A tryptophan in a loop marked the binding site on tRNA dimethylallyltransferase (MiaA) from Elusimicrobium minutum, a surface that also included helices bearing charged and nonpolar side chains. The binder was a nanobody. Binding was never measured, and every structure and outcome here came from computational prediction.

Target sequence: MTIIIAGPTAGGKTDLALNLAKLIGGEVVSVDSRQVYKYLTVGTAKPEGEYKNGVYNVDGVNYHLVDFLDLDKTYNTGSFTADASNTAYNINKKGKTAIFAGGTGMYMQSYFGGMDVLPKADQALRAQLADIADKEGKQSLHKMLSEADPESAALIPSGNLHRVMRALEIFKLTGKKASELRTNGFADISQNNFMVYIEWDKEELNKRIEIRTQGMFGGMLKETQDMLAKGYTRNSPGLRSLGYAEVIDFIEGKKTKPEALERIVILTRQYAKRQRTWFARYKNMYKADGSALNAEQILAEYAAWKK

Starting nanobody: QVQLVETGGGLVQPGGSLRLSCTASGFTFSRYWMHWVRQAPGKGLEWLSGINKGGSSTYYADSVKGRFTISRDNAKNTLYLQMNSLQPDDTAVYFCAKVREYSGYDLFDYWGQGTQVTVSS

Modelled complex:
């Protein structure tokens, strides 16, 4: 049993998710690339919570995939897919509904759409494969591909060195055949999942982002100062979260407070626009009015959708 | 239905004081962070102050720090702003604002119709 709540940053996703969880006895799974980090609460709009029995708890609701990652660690779609799979299994094993709530569309697509993430190029491995091709011919490399991934070898000409090397690289780095990866075709996850999208008038949301940023700045400043004092830097992955680089620029004297605030507002509005564009690709979402969210109405829609 | 009703505005001389009140209904007041914002003539909205659910933590914009004090009475569903040392550039419509339940800063969801404060000789 799964409900998906999507929407722009500052759009009310957290409140709706928690209200739904209370009504149906569910648990929330955060879908946010920034809220995974410890210590960064204000600038990520992390819901206020505390640990109960090792689980982050917000007003009596277990809230997963939030506040667990050190600032010096990276997090990506592969990490999210693995963590979400384990979390959803454990929630459903308890007979509870998993409520996925967030604005990171790529994370949602990766988990619910099953899209595989291709490995980055490995320069050393490419050099090894290129050396084999130089010394033994392109046909030798294609024979290696035929043994590792015969379906790819059937589709890729032996003279196309770049495609042969890429398919071999994928296999050697992941253990998966390139022919088995889902690398094209956007799956509309709203076709097979009950998905709510929170709509806002664009101008109204932009006004709310501006006021929100003014209010957040003091808390972001405190958090950032504390993390710098602990030895984290602007290069720490967690401190690359939206807004924190601008706060560091202010601390270092590179920006005034008004300049940093203005930049954070611009970046946040741009992020909200990218989220709107991403989620517009899903055609079967239930669209909820952000100014009049009603969790009981959403549950009625979910019950109807299941039939 | 959520309602926020601001009162206590008026005309005051420079250096004077006012206490604004915001009476809340239609939601469980004690479960929400509350804020004050204002809008001066011809200007955009300006965030002034915030207070957490229990009233134990308060936050202020630099423009009002030391002069304004936010407080709340959860038993009366009322938010307050004590404004001291008022100056002409404090002239504005003052709004109380509710954020959504579980984050102190996530979404400024509602504000009332506001109360006018005019600081003039």
């Amino acid at each position: 049993m799964t409900i998906i709540i999507a929407g722009p940053t500052a759009g009310g996703k957290t409140d709706l998710a928690l209200n739904l969880a209370k009504l149906i006895g569910g648990e929330v799974v955060s879908v946010d690339s920034r809220q995974v980090y410890k210590y960064l609460t204000v600038g990520t709009a992390k819901p206020e919570g505390e640990y109960k029995n090792g689980v982050y708890n917000v007003d009596g609701v277990n809230y997963h995939l939030v506040d667990f990652l050190d600032l010096d660690k990276t997090y990506n779609t592969g990490s999210f897919t693995a963590d979400a799979s384990n979390t959803a299994y454990n929630i459903n094993k308890k007979g509870k509904t998993a409520i996925f709530a967030g604005g990171t569309g790529m994370y949602m697509q990766s988990y619910f759409g099953g899209m595989d993430v291709l490995p980055k190029a490995d320069q050393a491995l490419r050099a090894q494969l290129a050396d084999i091709a130089d010394k033994e011919g392109k046909q030798s490399l294609h024979k290696m591909l035929s043994e590792a991934d015969p379906e790819s070898a059937a589709l890729i000409p032996s003279g196309n060195l770049h495609r042969v090397m890429r398919a071999l690289e994928i296999f050697k780095l992941t253990g998966k055949k390139a022919s088995e990866l889902r690398t094209n075709g956007f799956a509309d996850i709203s076709q097979n999942n009950f998905m709510v999208y929170i709509e806002w008038d664009k101008e109204e949301l932009n006004k709310r982002i501006e006021i929100r940023t003014q209010g957040m700045f003091g808390g972001m400043l405190k958090e950032t100062q504390d993390m710098l004092a602990k030895g984290y830097t602007r290069n720490s992955p967690g401190l690359r979260s939206l807004g924190y680089a601008e706060v560091i620029d202010f601390i270092e004297g590179k920006k005034t407070k008004p300049e940093a605030l203005e930049r954070i507002v611009i970046l946040t509005r741009q992020y909200a626009k990218r989220q709107r564009t991403w989620f517009a690709r899903y055609k079967n979402m239930y669209k909820a009015d952000g100014s009049a969210l009603n969790a009981e109405q959403i549950l009625a829609e979910y019950a109807a959708w299941k039939k | 239905q959520v309602q926020l009703v601001e009162t206590g505005g008026g005309l005051v001389q420079p250096g004077g004081s006012l206490r604004l009140s915001c009476t809340a209904s239609g939601f469980t007041f004690s479960r929400y962070w509350m804020h004050w914002v204002r809008q001066a003539p011809g200007k955009g909205l300006e965030w002034l102050s915030g207070i957490n659910k229990g009233g134990s933590s308060t936050y202020y914009a630099d423009s009002v720090k030391g002069r304004f004090t936010i407080s709340r009475d959860n038993a009366k569903n009322t938010l307050y702003l004590q404004m001291n040392s008022l100056q002409p550039d404090d002239t504005a419509v003052y709004f109380c604002a509710k954020v959504r339940e579980y984050s102190g800063y996530d979404l400024f969801d509602y504000w009332g119709q506001g109360t006018q404060v005019t600081v003039s000789s």

Residues were numbered sequentially along each chain, not by an antibody scheme. Each design was made by mutating the reference, the best nanobody so far, and was compared with it.

## Design 1: Positions 105 and 106

Two CDR3 mutations came first: Y to F at position 105 and D to N at position 106. Y105 lay against target V42, G215 and M216, while D106 touched target A45 and made a backbone hydrogen bond with R212. The ranking hardly moved, and neither mutation was kept. F105 lost the V42 contact, but N106 retained both partners. Neither the hydroxyl nor the charge seemed essential.

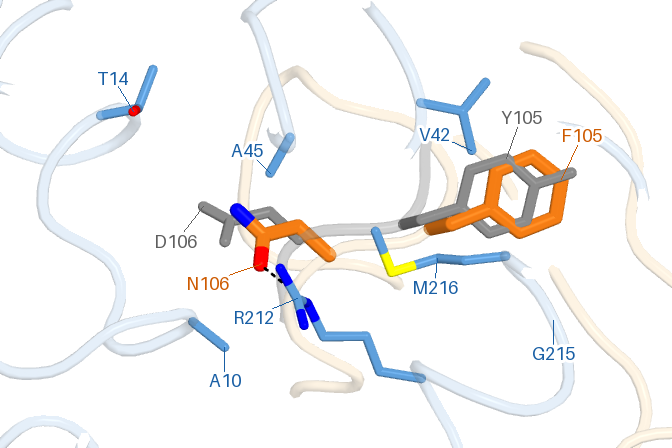
Y to F at position 105 and D to N at position 106, with old side chains gray, new ones orange, and target residues, including V42, A45 and M216, blue. These views use one predicted model apiece and draw its polar contacts as dashes; some don't hold up in repeat predictions, and the text doesn't count them.

## Design 2: Positions 33, 102, 103 and 105

This design combined W to R at position 33, Y to F at 102, S to Y at 103 and Y to L at 105. W33 had hydrogen-bonded to target E48, and Y102 to target N19 and K22. S103 grazed target A45 and K46, and Y105 covered the M216 patch. The design ranked far lower and was dropped. It could not be placed reliably on the target, and no single mutation could be blamed.

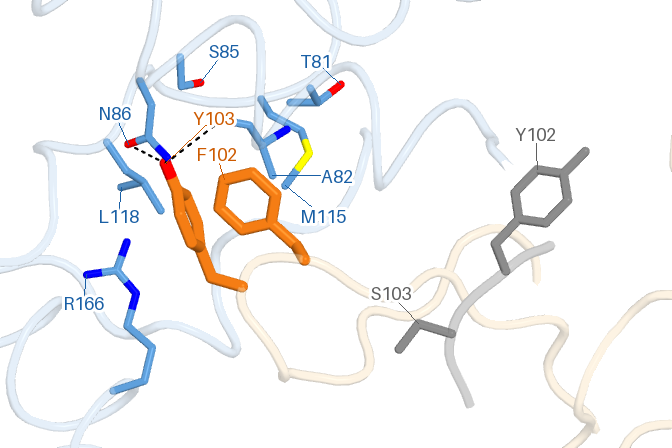
Y to F at position 102 and S to Y at position 103, with the old binder overlaid on the new pose near target T81, M115 and R166.

## Design 3: Positions 101, 105, 107 and 108

The mutations were E to Q at position 101, Y to W at 105, L to M at 107 and F to Y at 108. On the target, E101 sat near D59, Y105 against the M216 patch, L107 against W200, and F108 against I211 and R212. The result was a predicted gain and a new reference. Q101 removed a pairing of like charges, and W105 added a backbone hydrogen bond with target R212. M107 shifted to target A10 and R208, while Y108 lost R212. Reduced repulsion or the larger ring may have helped, but neither was isolated.

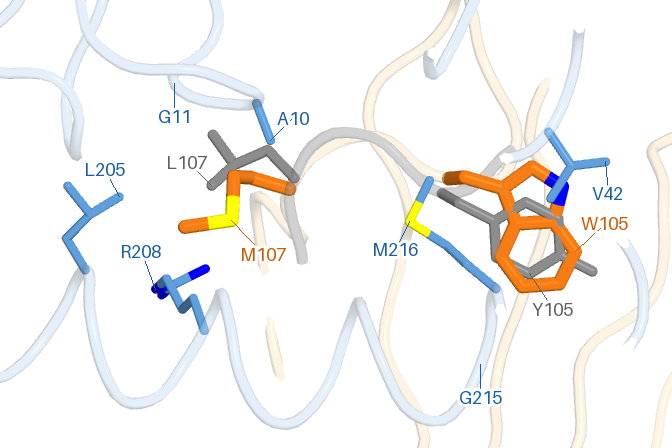
Y to W at position 105 and L to M at position 107, with target A10, V42, R208 and M216.

## Design 4: Position 103

S to T at position 103 enlarged a residue that only brushed the target loop from A45 to E48. Predicted affinity was lower, so serine stayed. T103 pressed against target A45, K46 and P47, while target E48 lost its packing with binder W33 and its salt bridge with binder K53. The added methyl group may have disturbed the neighboring fit.

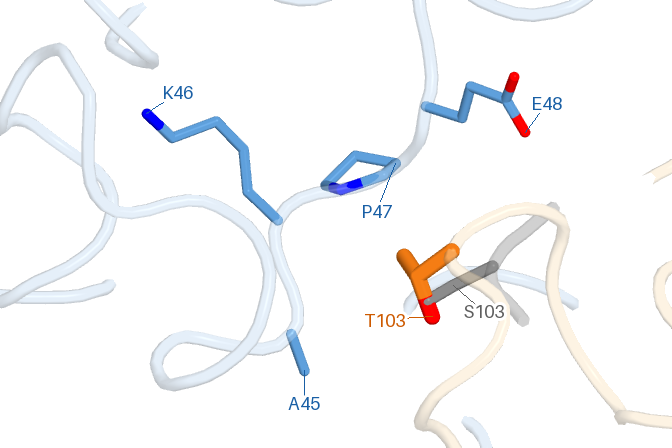
S to T at position 103, beside target A45 to E48.

## Design 5: Positions 103 and 107

S to T at position 103 was next paired with M to L at position 107, where methionine touched target A10 and R208. The pair ranked level with the reference and was not adopted. L107 kept those contacts, reached target W200 and formed a main-chain hydrogen bond with A10. Since threonine alone had been a predicted loss, leucine apparently offset its cost.

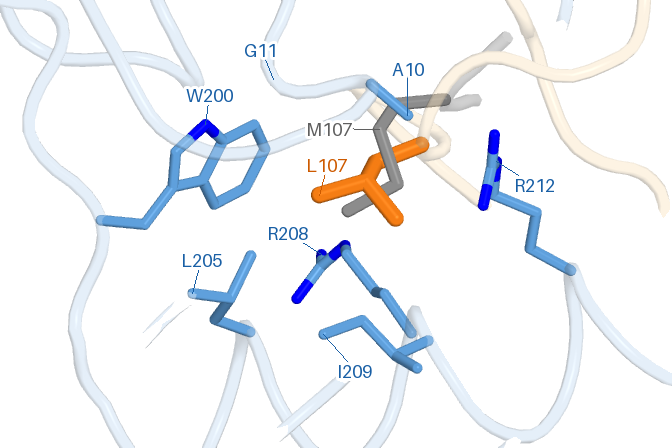
M to L at position 107, among target A10, W200 and R208.

## Design 6: Positions 31 and 53

R to K at position 31, in CDR1, accompanied K to R at position 53, in CDR2. R31 formed a salt bridge with target D59 but lay near the like-charged target K22; K53 paired with target E48. The exchange was predicted to be harmless, and the reference stood. K31 made no lasting contact, while R53 kept the bridge. At position 31, losing both an attraction and a repulsion may have balanced out.

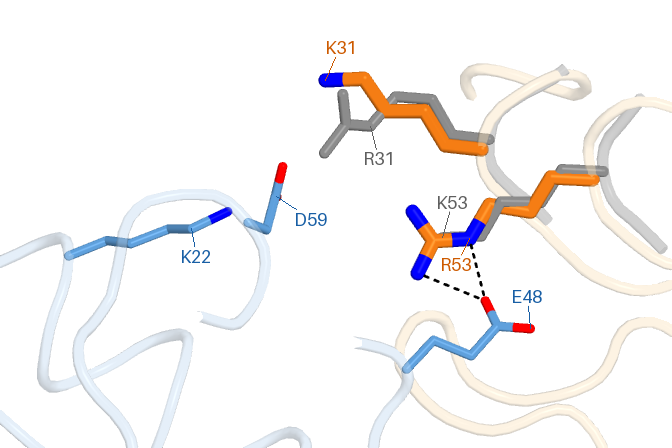
R to K at position 31 and K to R at position 53, with target K22, E48 and D59.

## Design 7: Positions 31 and 107

R to K at position 31 was combined with M to L at position 107, replacing the arginine beside target D59 and the methionine on target A10 and R208. This design ranked higher and became the reference. K31 again had no steady partner, and L107 added target W200. Taken with designs 4 and 5, this suggested that branched leucine suited the aromatic surface better than flexible methionine.

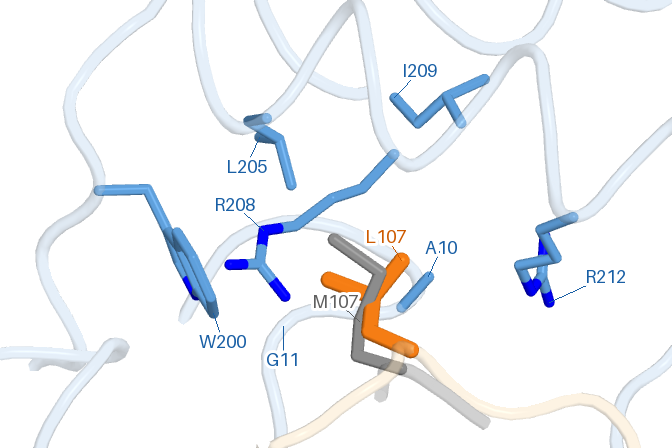
M to L at position 107, near target A10, G11, W200 and R208.

## Design 8: Position 105

W to E at position 105 replaced the ring resting on target V42, G215 and M216. A large predicted loss followed, and tryptophan was retained. No dependable binding arrangement emerged. Because Y, F and W had all been accommodated, the likely cause was trading an aromatic ring for a charge against a nonpolar patch.

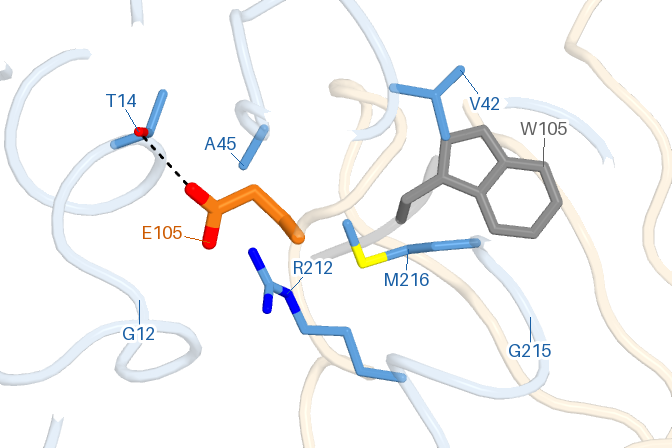
W to E at position 105, with target V42, R212, G215 and M216.

## Design 9: Position 53

K to R at position 53 was tried alone, at the salt bridge to target E48. Predicted affinity was essentially unchanged, and lysine remained. Arginine formed the same bridge, so either positive side chain appeared adequate.

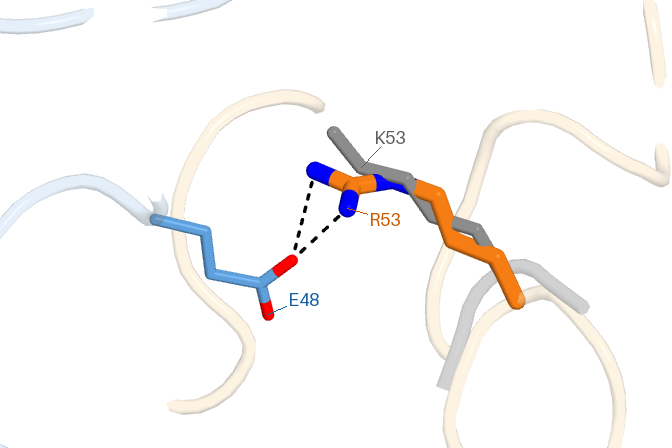
K to R at position 53, beside target E48.

## Design 10: Positions 59 and 108

Y to F at position 59 came with Y to F at position 108. Y59, in CDR2, had no stable contact, whereas Y108 touched target I211 and made a backbone hydrogen bond with R208. The pair was predicted to be helpful and was carried forward. F59 remained unengaged, but F108 added target R212. Binder R100 also gained a salt bridge with target D15, and binder W111 reached target R208. A less polar ring at 108 may have sat more comfortably along the helix.

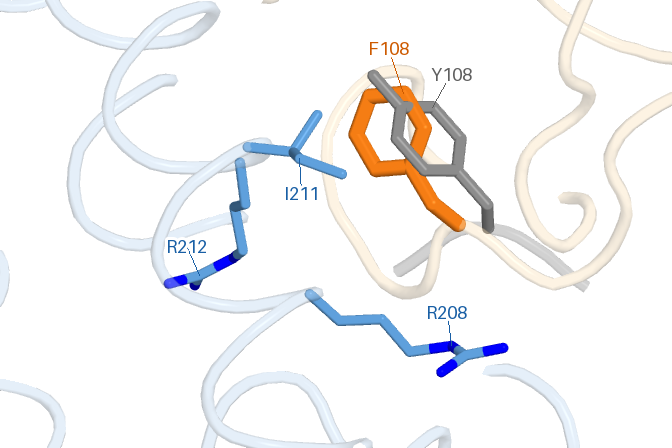
Y to F at position 108, with target R208, I211 and R212.

## Design 11: Position 33

W to Y at position 33 altered the CDR1 ring that leaned on target E48 and hydrogen-bonded to it. This was probably a predicted loss, and it was not kept. Y33 preserved both interactions, but the salt bridges of binder K53 and R100 disappeared. The smaller ring perhaps supported the surrounding interface less well.

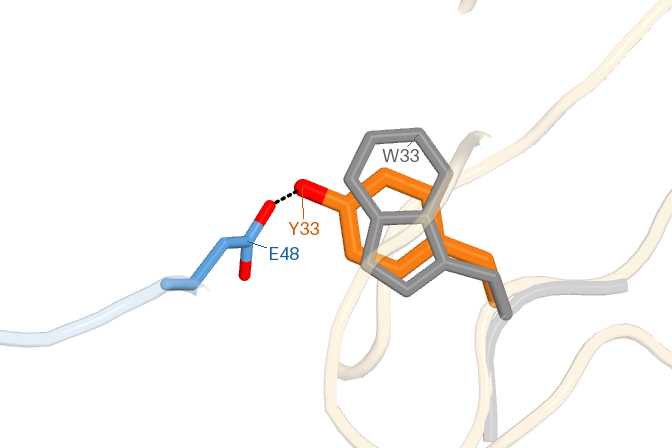
W to Y at position 33, beside target E48.

## Design 12: Positions 53 and 59

K to R at position 53, the partner of target E48, was joined by F to Y at position 59, which lacked a steady contact. The design ranked about equal, leaving the reference in place. R53 held the bridge and Y59 stayed free, pointing to position 108 as the likelier source of the gain in design 10.

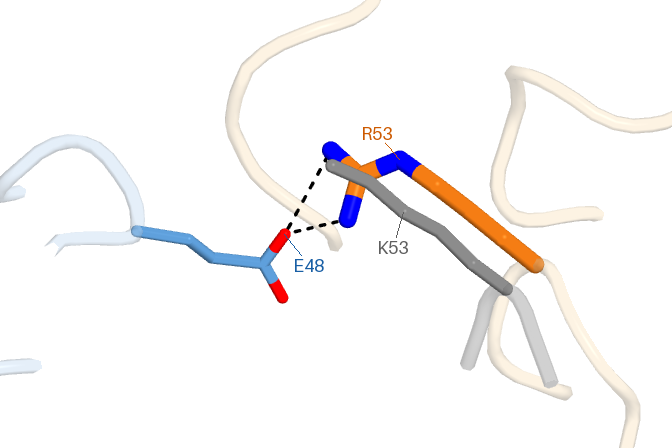
K to R at position 53, with target E48.

## Design 13: Position 108

F to L at position 108 removed the ring lying on target I211 and R212. Neither gain nor loss was predicted, and phenylalanine stayed. L108 kept I211 and the backbone bond to target R208, while binder L107 picked up R212. Nonpolar character seemed to matter more here than aromaticity.

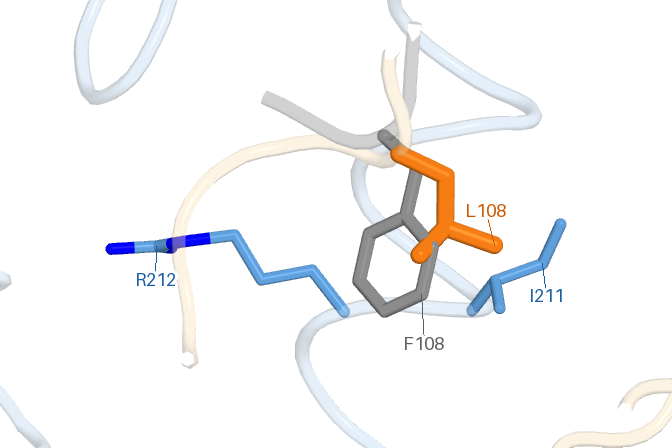
F to L at position 108, against target I211 and R212.

## Design 14: Positions 53 and 56

K to R at position 53, opposite target E48, was paired with S to E at position 56, a CDR2 residue without a consistent partner. Predicted affinity stayed much the same, and neither was adopted. The bridge persisted, and E56 found no steady contact, which probably explained why its charge was tolerated.

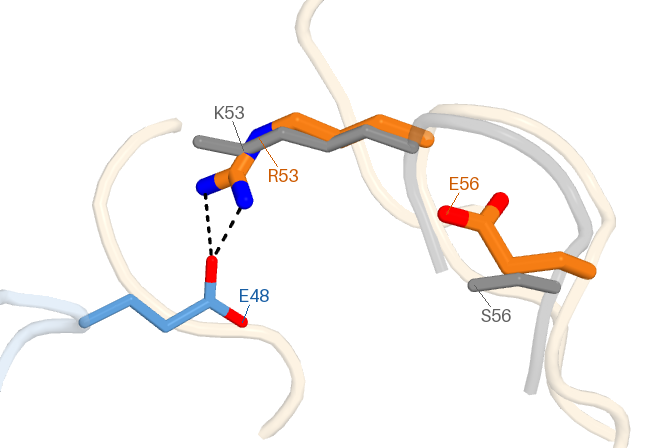
K to R at position 53 and S to E at position 56, with target E48.

## What the predictions favored

Design 10 was the best overall, ranking far higher than the start, with a confidently modelled interface. It carried R to K at position 31, Y to F at 59, E to Q at 101 and Y to W at 105.

Final nanobody: QVQLVETGGGLVQPGGSLRLSCTASGFTFSKYWMHWVRQAPGKGLEWLSGINKGGSSTFYADSVKGRFTISRDNAKNTLYLQMNSLQPDDTAVYFCAKVRQYSGWDLFDYWGQGTQVTVSS

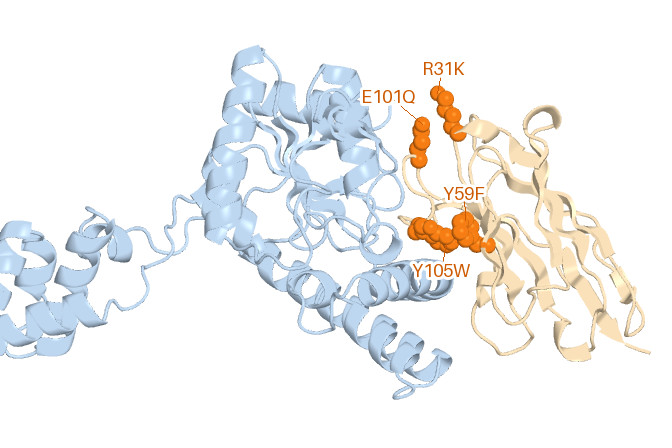
The final complex, with the target pale blue, the binder pale orange and side chains differing from the start as orange spheres.

CDR3 carried most of the modelled interface. The predictions favored an aromatic ring at 105 against target V42 and M216, leucine at 107 against target W200, and nonpolar F or L at 108 against target I211. Neutral Q101 appeared suitable near the target's acidic residues, and Y102 hydrogen-bonded to target N19 and K22, although neither position was varied alone. Framework residues L45, W47 and W111, never mutated, covered the helix around target I211.

Target E48 was best served by K or R at 53 and, probably, tryptophan at 33. The predictions argued against a negative charge at 105 and against extra bulk at 103, where small serine was preferred.